The target is the alpha-amylase inhibitor from Streptomyces: MRRFMRSTIVVSVAALAVAASGSAQAESQDDAGSRLAAPDCVTFSADWRYTFVTNDCSDTLTVKVVYRDGTDVPCRLAPPKALITFPGYGTSGNEVLGVDVC

The starting binder is a nanobody, numbered sequentially along its chain: QVQLVESGGGSAQPGGSLRLSCAVSGSTSNVAAYGWFRQAPGKQRELVARIITPDGRKNYADSVKGRFTISRDNGWNTVYLQSNSLKPEDSAVYYCNVQVIDGGSLDLYNYWGQGTQVTVSS

In silico complex, binder last:
Amino acid sequence: MRRFMRSTIVVSVAALAVAASGSAQAESQDDAGSRLAAPDCVTFSADWRYTFVTNDCSDTLTVKVVYRDGTDVPCRLAPPKALITFPGYGTSGNEVLGVDVC
Amino acid sequence: QVQLVESGGGSAQPGGSLRLSCAVSGSTSNVAAYGWFRQAPGKQRELVARIITPDGRKNYADSVKGRFTISRDNGWNTVYLQSNSLKPEDSAVYYCNVQVIDGGSLDLYNYWGQGTQVTVSS
Repeated sequence: MRRFMRSTIVVSVAALAVAASGSAQAESQDDAGSRLAAPDCVTFSADWRYTFVTNDCSDTLTVKVVYRDGTDVPCRLAPPKALITFPGYGTSGNEVLGVDVC
Repeated sequence: QVQLVESGGGSAQPGGSLRLSCAVSGSTSNVAAYGWFRQAPGKQRELVARIITPDGRKNYADSVKGRFTISRDNGWNTVYLQSNSLKPEDSAVYYCNVQVIDGGSLDLYNYWGQGTQVTVSS
């Protein structure tokens, strides 16, 4: 599942000017270590079938659930006050560890 | 299918209280959440309160925190909204809501009651 971030700016070649300062863009801003986990206003409730994630923050976020066994799931958009659903932890000893920002 | 019937709406003075009830019937095996939304004239329907089924965790709109309490009976046959310290801006049609997981898609489908009017005099 794809993320929607950025596409807009496709201000064509003008974006080029920004992209040319895009050495500024060259940075895969590697803020991962400090910003992967979702804020405390994002919470989840999980059982073996489903994981329900709520965004009680004021901003729209894009999030995904993290599983102990490394199961990878697509990121999903969560507007303020949204309830969205991910797979549960199943019956084979897996566990939901938390929610990350994508 | 889920059917929802609200009751308990009516008029209140500022600072007063109302207790809304929602009778829930039908197939509830895949319910993610039970809740209340409201809609004032000219505005979008907004979340008031909800209970998430696996662990009973509750969410409230910021505008009602500390004043409203959502609850339910042991069998999830009735969901309640205790609405205290009412203000004129709480005036709206209140809808009971059940969010059900739609098949295997993991998308949520909403069932709505008919709505019950709450009017707080200004």

All structures and binding effects described here are computed predictions, and none has been measured in a laboratory.

## Candidate 1: A32R

The binder's A32, in CDR1, rests against the target's F52. Built from the starting design, the A32R variant is predicted to be a far weaker binder. It yields no reliable bound model, so there are no new contacts to inspect. Probably a long, charged arginine cannot fit where a methyl group meets an aromatic ring. The starting design remains the parent.

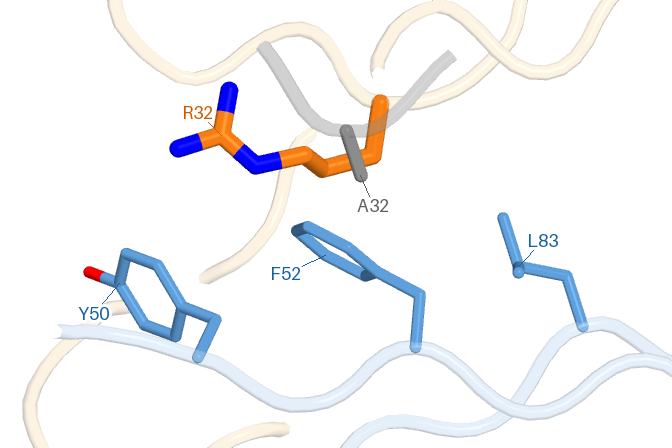
A32R near the target's Y50, F52 and L83, with the old side chain gray, the new one orange and target residues blue. Each close-up shows one of several predicted models, with close polar atoms joined by dashes; a bond that most other predictions lack is treated as absent in the text.

## Candidate 2: L106I

In CDR3, the binder's L106 lies against the target's Y50, F86 and P87. L106I weakens predicted binding. Isoleucine keeps F86, touches T85 and hydrogen-bonds to it through its own backbone, but loses Y50 and P87. The two side chains are equally large and hydrophobic, so shape is the likely issue: leucine branches farther from the backbone and may span this patch better.

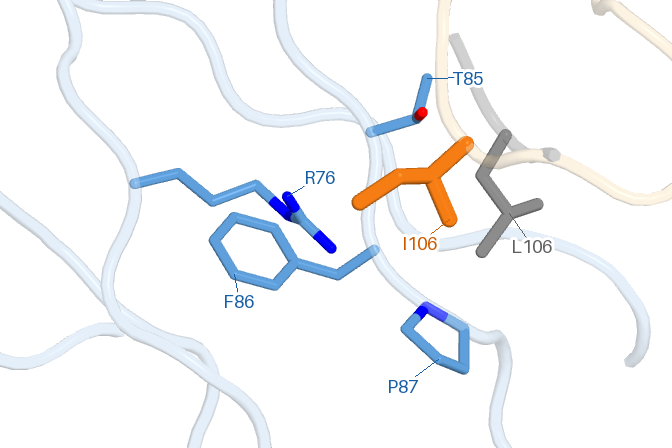
L106I beside the target's T85, F86 and P87, with the old binder overlaid on the new pose.

## Candidate 3: N59Y

The binder's N59, in CDR2, contacts the target's T54. Under N59Y, predicted affinity falls. Tyrosine keeps that contact and adds hydrogen bonds to the target's T43 and T54. However, the binder's R57 loses its hold on the target's F44 and S45, and the binder's R50 comes away from L83. The ring seems to gain its bonds at its neighbours' expense.

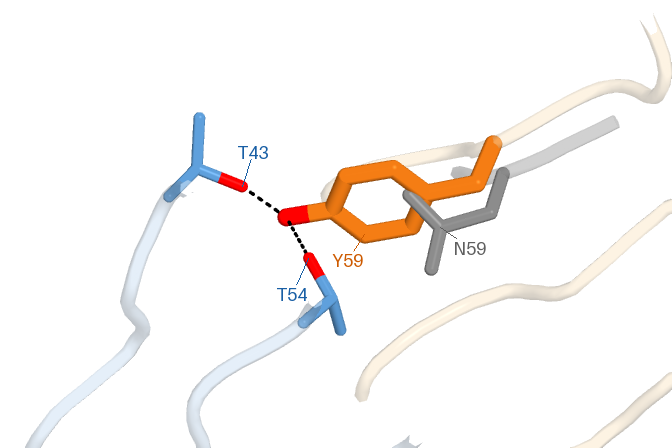
N59Y with the target's T43 and T54.

## Candidate 4: R57K/N110D

The binder's R57, in CDR2, hydrogen-bonds to the target's T43, S45 and T54 and lies against T43 and F44, while N110 in CDR3 has no stable contact. The R57K/N110D variant is modelled as the stronger binder and becomes the parent.

Lysine trades arginine's network for a hydrogen bond to the backbone of the target's F44, and the binder's P54 now reaches the target's A46. D110 stays off the interface. A slimmer side chain at 57 may let CDR2 settle against this strand, but the two substitutions arrive together and neither can take the credit.

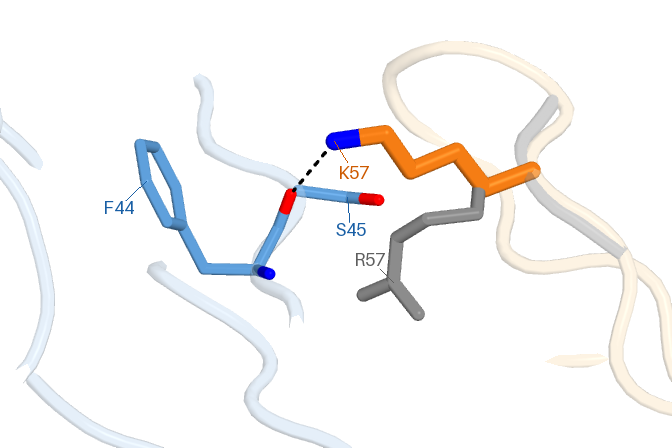
R57K beside the target's F44 and S45, with the old binder overlaid on the new pose.

## Candidate 5: K57W/Y109M

The binder's K57 bonds to the target's F44 backbone, whereas Y109 in CDR3 makes no lasting contact. K57W/Y109M greatly weakens predicted binding. Tryptophan gives up the F44 bond to lie against and hydrogen-bond to the target's T43, and the binder's N59 gains a bond to T54. M109 stays clear. A rigid, uncharged indole may be a poor stand-in for lysine here, though its effect cannot be separated from the methionine's.

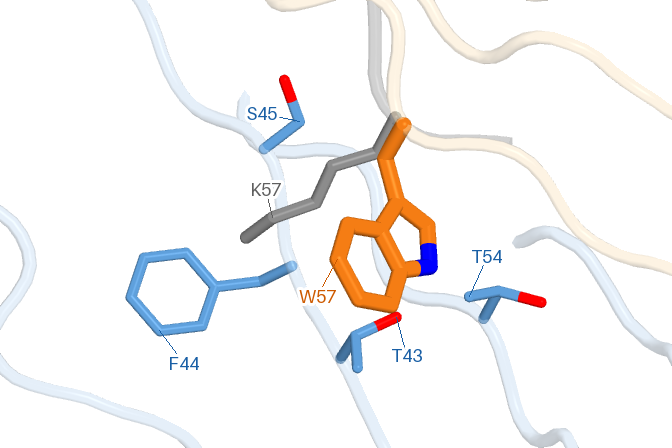
K57W among the target's T43, F44, S45 and T54.

## Candidate 6: L108Y

The binder's L108, in CDR3, meets the target's L83. With L108Y, computed affinity goes down. Tyrosine still sits on L83, so the contacts do not explain the loss. Its flat ring and hydroxyl may simply suit an aliphatic partner less well than another leucine does.

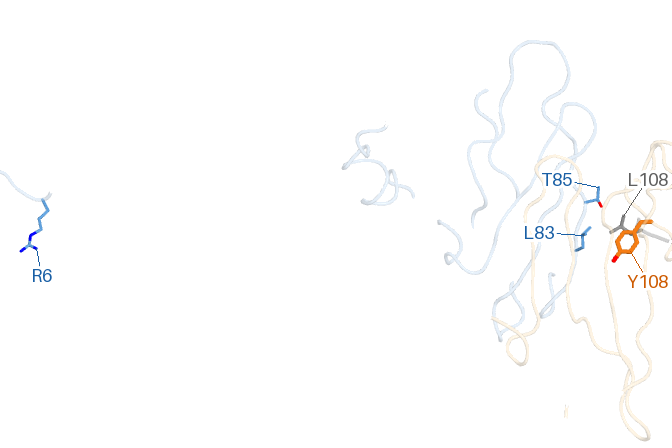
L108Y with the target's R6, L83 and T85.

## Candidate 7: Y109A

Here the binder's Y109, which has no steady partner on the target, is trimmed on its own. The Y109A variant is predicted to bind about as well as the parent, which is retained. Alanine makes no contact either, although the binder's L106 gains a backbone hydrogen bond to the target's T85. The ring at 109 appears dispensable.

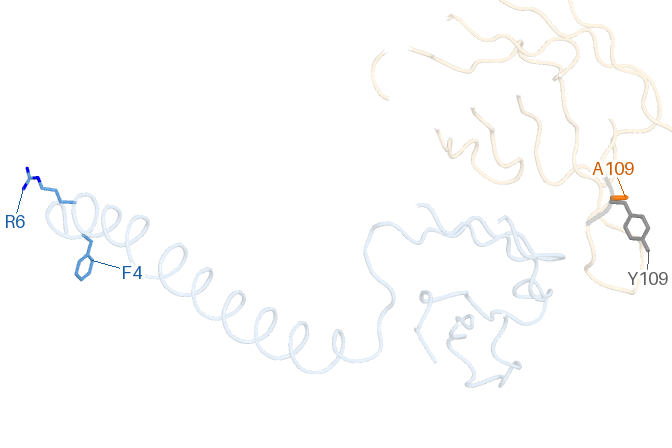
Y109A with the target's F4 and R6.

## Candidate 8: Q99F

The binder's Q99, in CDR3, only grazes the target's L83. Q99F sharply weakens modelled binding. Phenylalanine does engage the target's I9 and L83, but the binder shifts. Its R50 leaves L83, and its Y60 loses a backbone hydrogen bond to the target's K81. The shift also separates the like charges of binder D62 and target D56, evidently without compensating. The ring probably needs more room than the original pose offers.

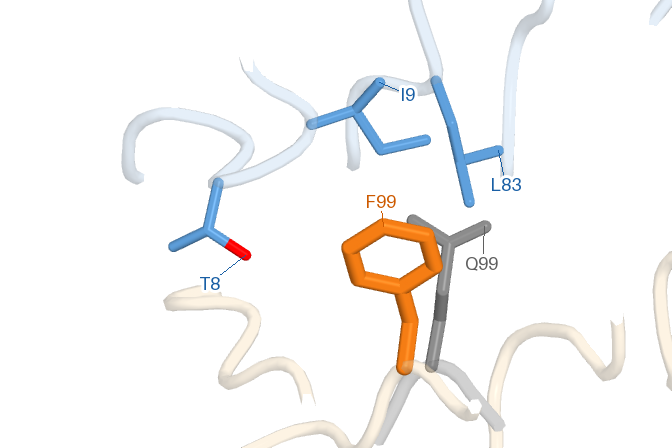
Q99F with the target's T8, I9 and L83.

## Candidate 9: P54E/D110P

The binder's P54, in CDR2, sits on the target's S45, A46 and F52, while D110 is off the interface. Under P54E/D110P, predicted affinity drops steeply. The binder adopts a different pose, in which E54 just brushes the target's T60 and P110 has no stable partner. Burying a carboxylate against F52 could be costly, and proline could distort CDR3. Either or both may be responsible.

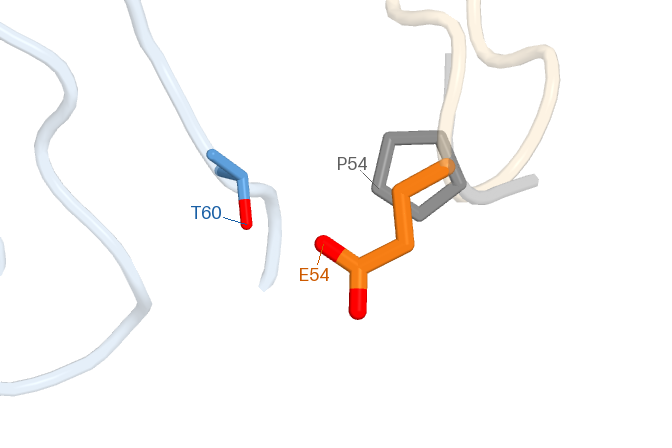
P54E with the target's T60, the old binder overlaid on the new pose.

## Candidate 10: Y109P

The binder's Y109, still without a regular target contact, now becomes proline. The Y109P variant is computed to be much weaker than the parent. P109 does not engage the target, yet other contacts change. The binder's L106 and L108 pick up the target's T85, but L106 loses P87, N30 loses its hydrogen bond to R49, and P54 loses A46. Since alanine is tolerated here, the likely cause is proline's backbone, whose restricted angles and missing amide hydrogen could reshape CDR3.

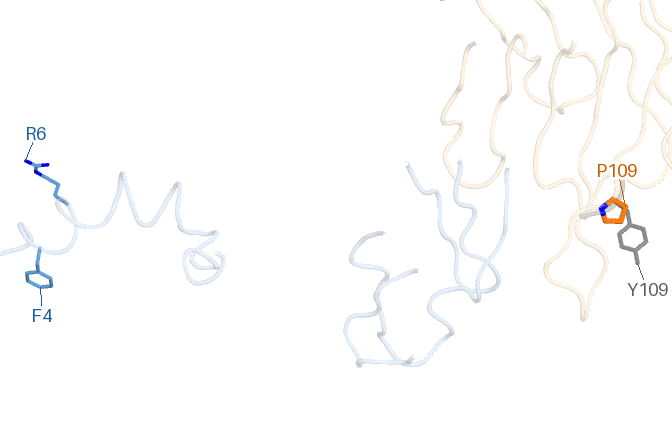
Y109P with the target's F4 and R6.

## Candidate 11: N30R/D110F

In CDR1, the binder's N30 hydrogen-bonds to the target's R49, while D110 has no partner. N30R/D110F weakens predicted binding. R30 bonds to the target's Y50 instead, and F110 stays off the interface. Placing a positive charge near the target's R49 may be unfavorable, but exchanging aspartate for phenylalanine at 110 could also contribute.

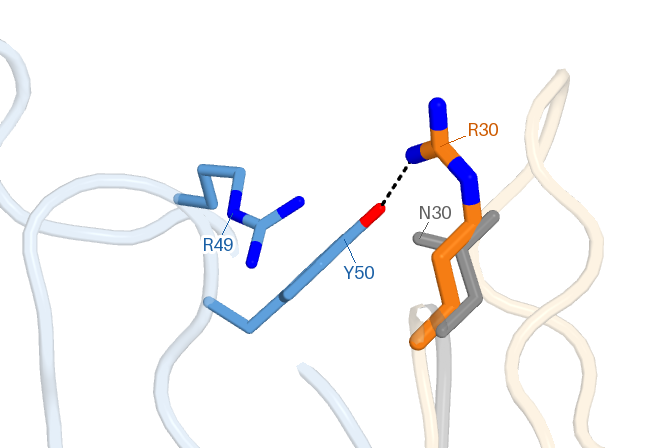
N30R with the target's R49 and Y50.

## Candidate 12: D55N/G104Y

The binder's D55, in CDR2, touches and hydrogen-bonds to the target's S45, whereas G104 in CDR3 has no consistent contact. Under D55N/G104Y, modelled affinity falls a long way. N55 keeps both interactions and adds a backbone bond to S45, Y104 finds no partner, and the binder's K57 loses its bond to the target's F44. Aspartate's charge may help position the lysine, or CDR3 may need glycine's flexibility; this pair cannot tell us which.

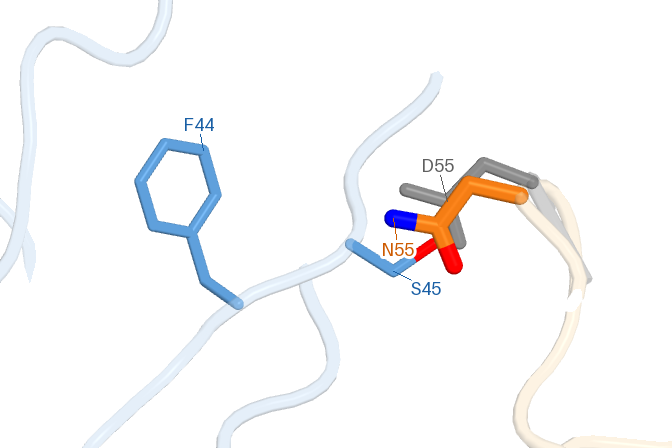
D55N with the target's F44 and S45.

## Candidate 13: Y109L

Leucine now replaces the binder's Y109, which has no firm contact with the target. The Y109L variant is predicted to be neither stronger nor weaker, and the parent stays. L109 is likewise off the interface. With tyrosine, alanine and leucine behaving alike, side-chain size seems unimportant here. That makes tryptophan the likelier culprit in K57W/Y109M, though methionine is never tested alone.

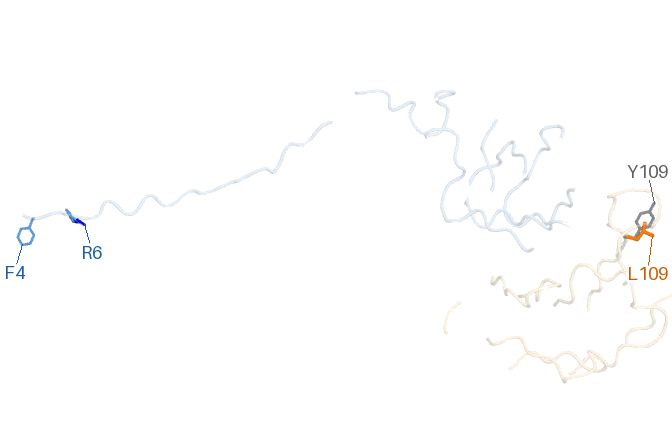
Y109L with the target's F4 and R6.

## Candidate 14: I101V

The binder's I101, in CDR3, nestles against the target's Y50 and F52. I101V strengthens predicted binding, and the parent now carries R57K/N110D/I101V. Valine touches the same two rings, so the contacts alone do not account for the gain. It keeps the branched, hydrophobic character with one carbon fewer, which may relieve crowding against the aromatic pair.

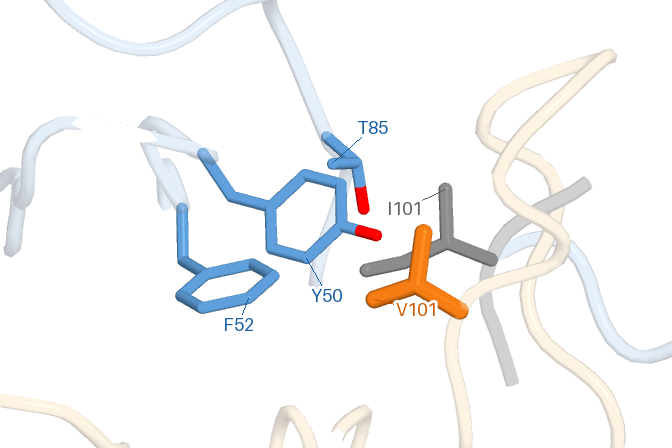
I101V with the target's Y50, F52 and T85.

## Candidate 15: D107E

The binder's D107 lies between the two contacting leucines of CDR3 but has no steady partner itself. Under D107E, computed affinity hardly moves, and the substitution is not kept. The longer glutamate just reaches the target's R76, and the binder's L47 regains a contact with K81 seen in the starting design. So glancing an encounter between opposite charges probably contributes little.

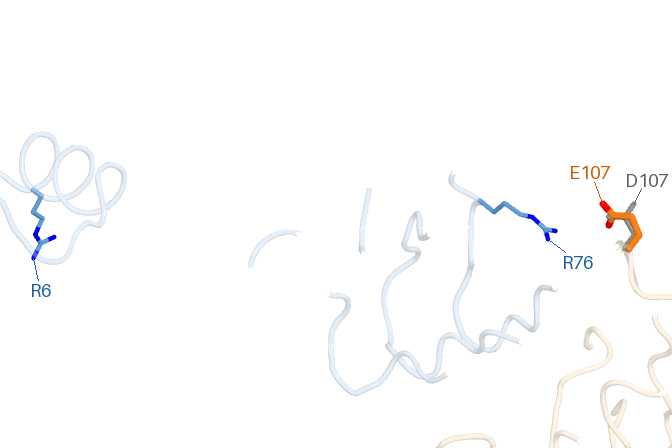
D107E with the target's R6 and R76.

## Candidate 16: G103E

The binder's G103, in CDR3, skims the target's Y50. The G103E variant is expected to bind much as the parent does and is not carried forward. Glutamate also makes only marginal contact with Y50, suggesting that the added side chain mostly faces solvent.

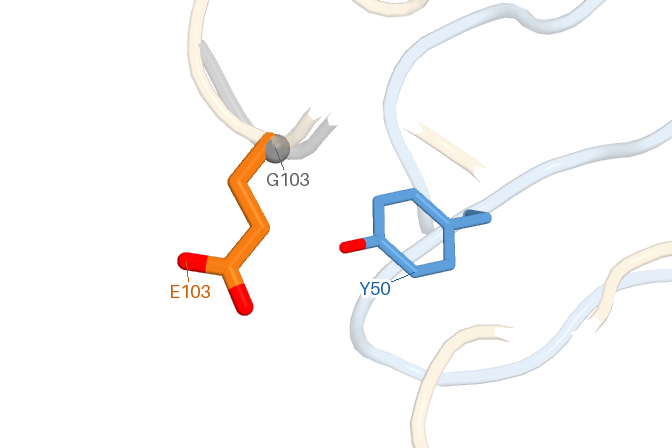
G103E beside the target's Y50, with the old binder overlaid on the new pose.

## Candidate 17: D107R

This substitution reverses the charge of the binder's D107, which has no persistent target contact. D107R leaves predicted binding essentially unchanged, so the parent stands. Arginine finds no partner either. Since aspartate, glutamate and arginine fare alike, charge at this position appears to matter little.

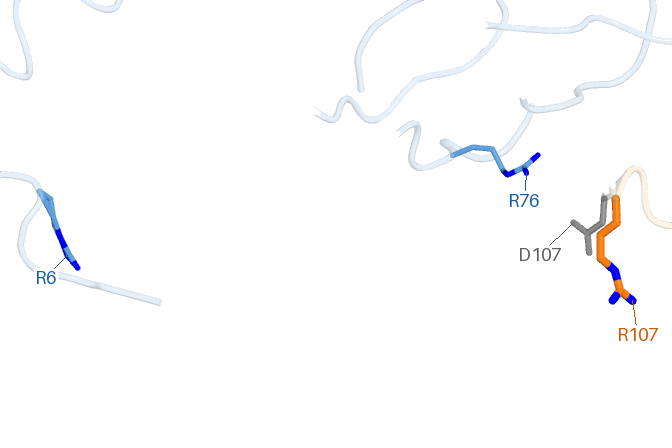
D107R with the target's R6 and R76.

## Candidate 18: P54V

In the current parent, the binder's P54 lies against the target's S45, A46, D47 and F52. Under P54V, predicted affinity rises, and this candidate becomes the parent. Valine keeps the same partners, while the binder's L47 again meets the target's K81. The local contacts offer no clear explanation. Valine remains compact and nonpolar but frees the backbone from proline's ring, which may let CDR2 seat more comfortably.

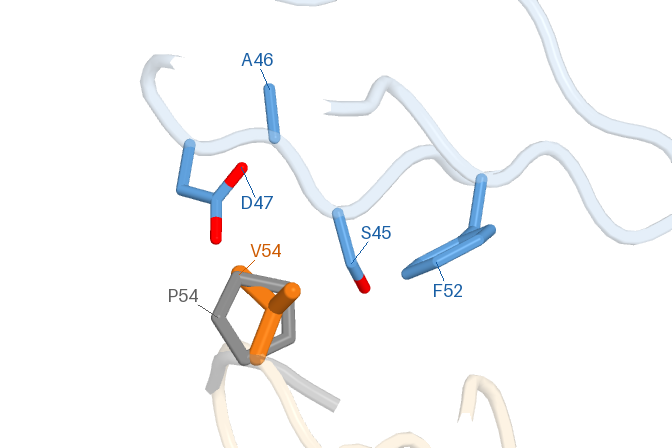
P54V with the target's S45, A46, D47 and F52.

## Candidate 19: G103E

G103E is now tried on the parent carrying V54, where the binder's G103 still only brushes the target's Y50. The variant is modelled as neither stronger nor weaker, and glycine is retained. E103 remains at the fringe of Y50, and the binder's L106 gains a backbone hydrogen bond to the target's T85. As with Y109A, that bond brings no evident benefit.

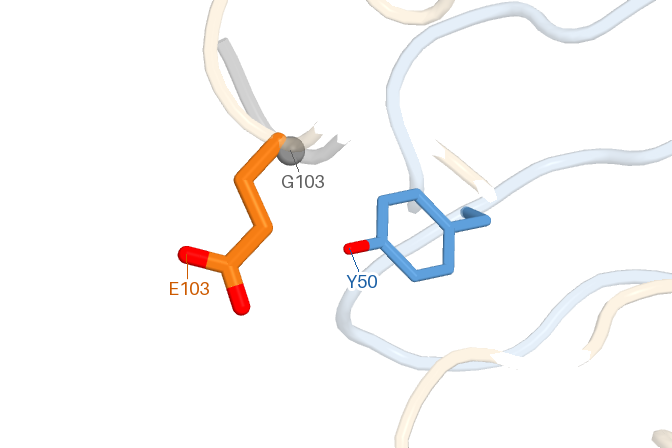
G103E with the target's Y50.

## What this target wants from a binder

The best design carries P54V/R57K/I101V/N110D. It has a confidently modelled interface and is predicted to bind far better than the starting design.

Its sequence is: QVQLVESGGGSAQPGGSLRLSCAVSGSTSNVAAYGWFRQAPGKQRELVARIITVDGKKNYADSVKGRFTISRDNGWNTVYLQSNSLKPEDSAVYYCNVQVVDGGSLDLYDYWGQGTQVTVSS

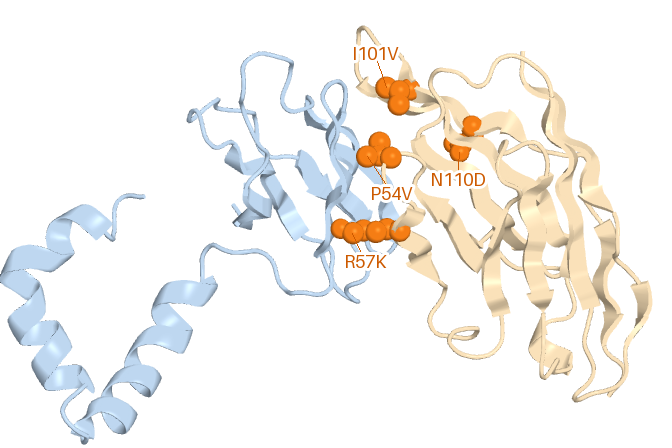
The final complex, with the target pale blue, the binder pale orange and the side chains that differ from the start as orange spheres.

The predictions favor compact, nonpolar side chains on the target's exposed strands. The target's F52 is surrounded by the binder's A32, I52, V54 and V101, with V101 also meeting Y50. Valine is preferred to proline at 54 and to isoleucine at 101. Leucine is favored at binder position 106, spanning the target's Y50 and T85 to P87, and at 108, against L83.

Polar contacts surround this core. The binder's N30 bonds to the target's R49, D55 to S45, and K57 to the F44 backbone, while N59 rests on T54. The preferences at 30, 55 and 57 are tentative because they come from paired substitutions. The target's K81 takes hydrogen bonds from the binder's R50 and Y60 and a salt bridge from D62, and the target's D56 pairs with the binder's K65. These last four binder positions are never varied, so their importance is inferred from the structure alone.

The predictions disfavor arginine at binder position 32, aromatic rings at 59, 99 and 108, isoleucine at 106 and proline at 109. Tryptophan at 57 and glutamate at 54 are also suspect. Positions 103, 107 and, apart from proline, 109 tolerate the single substitutions tried but gain nothing from them. Overall, the models favor small adjustments to the fit of existing contacts over larger side chains that reach for new ones.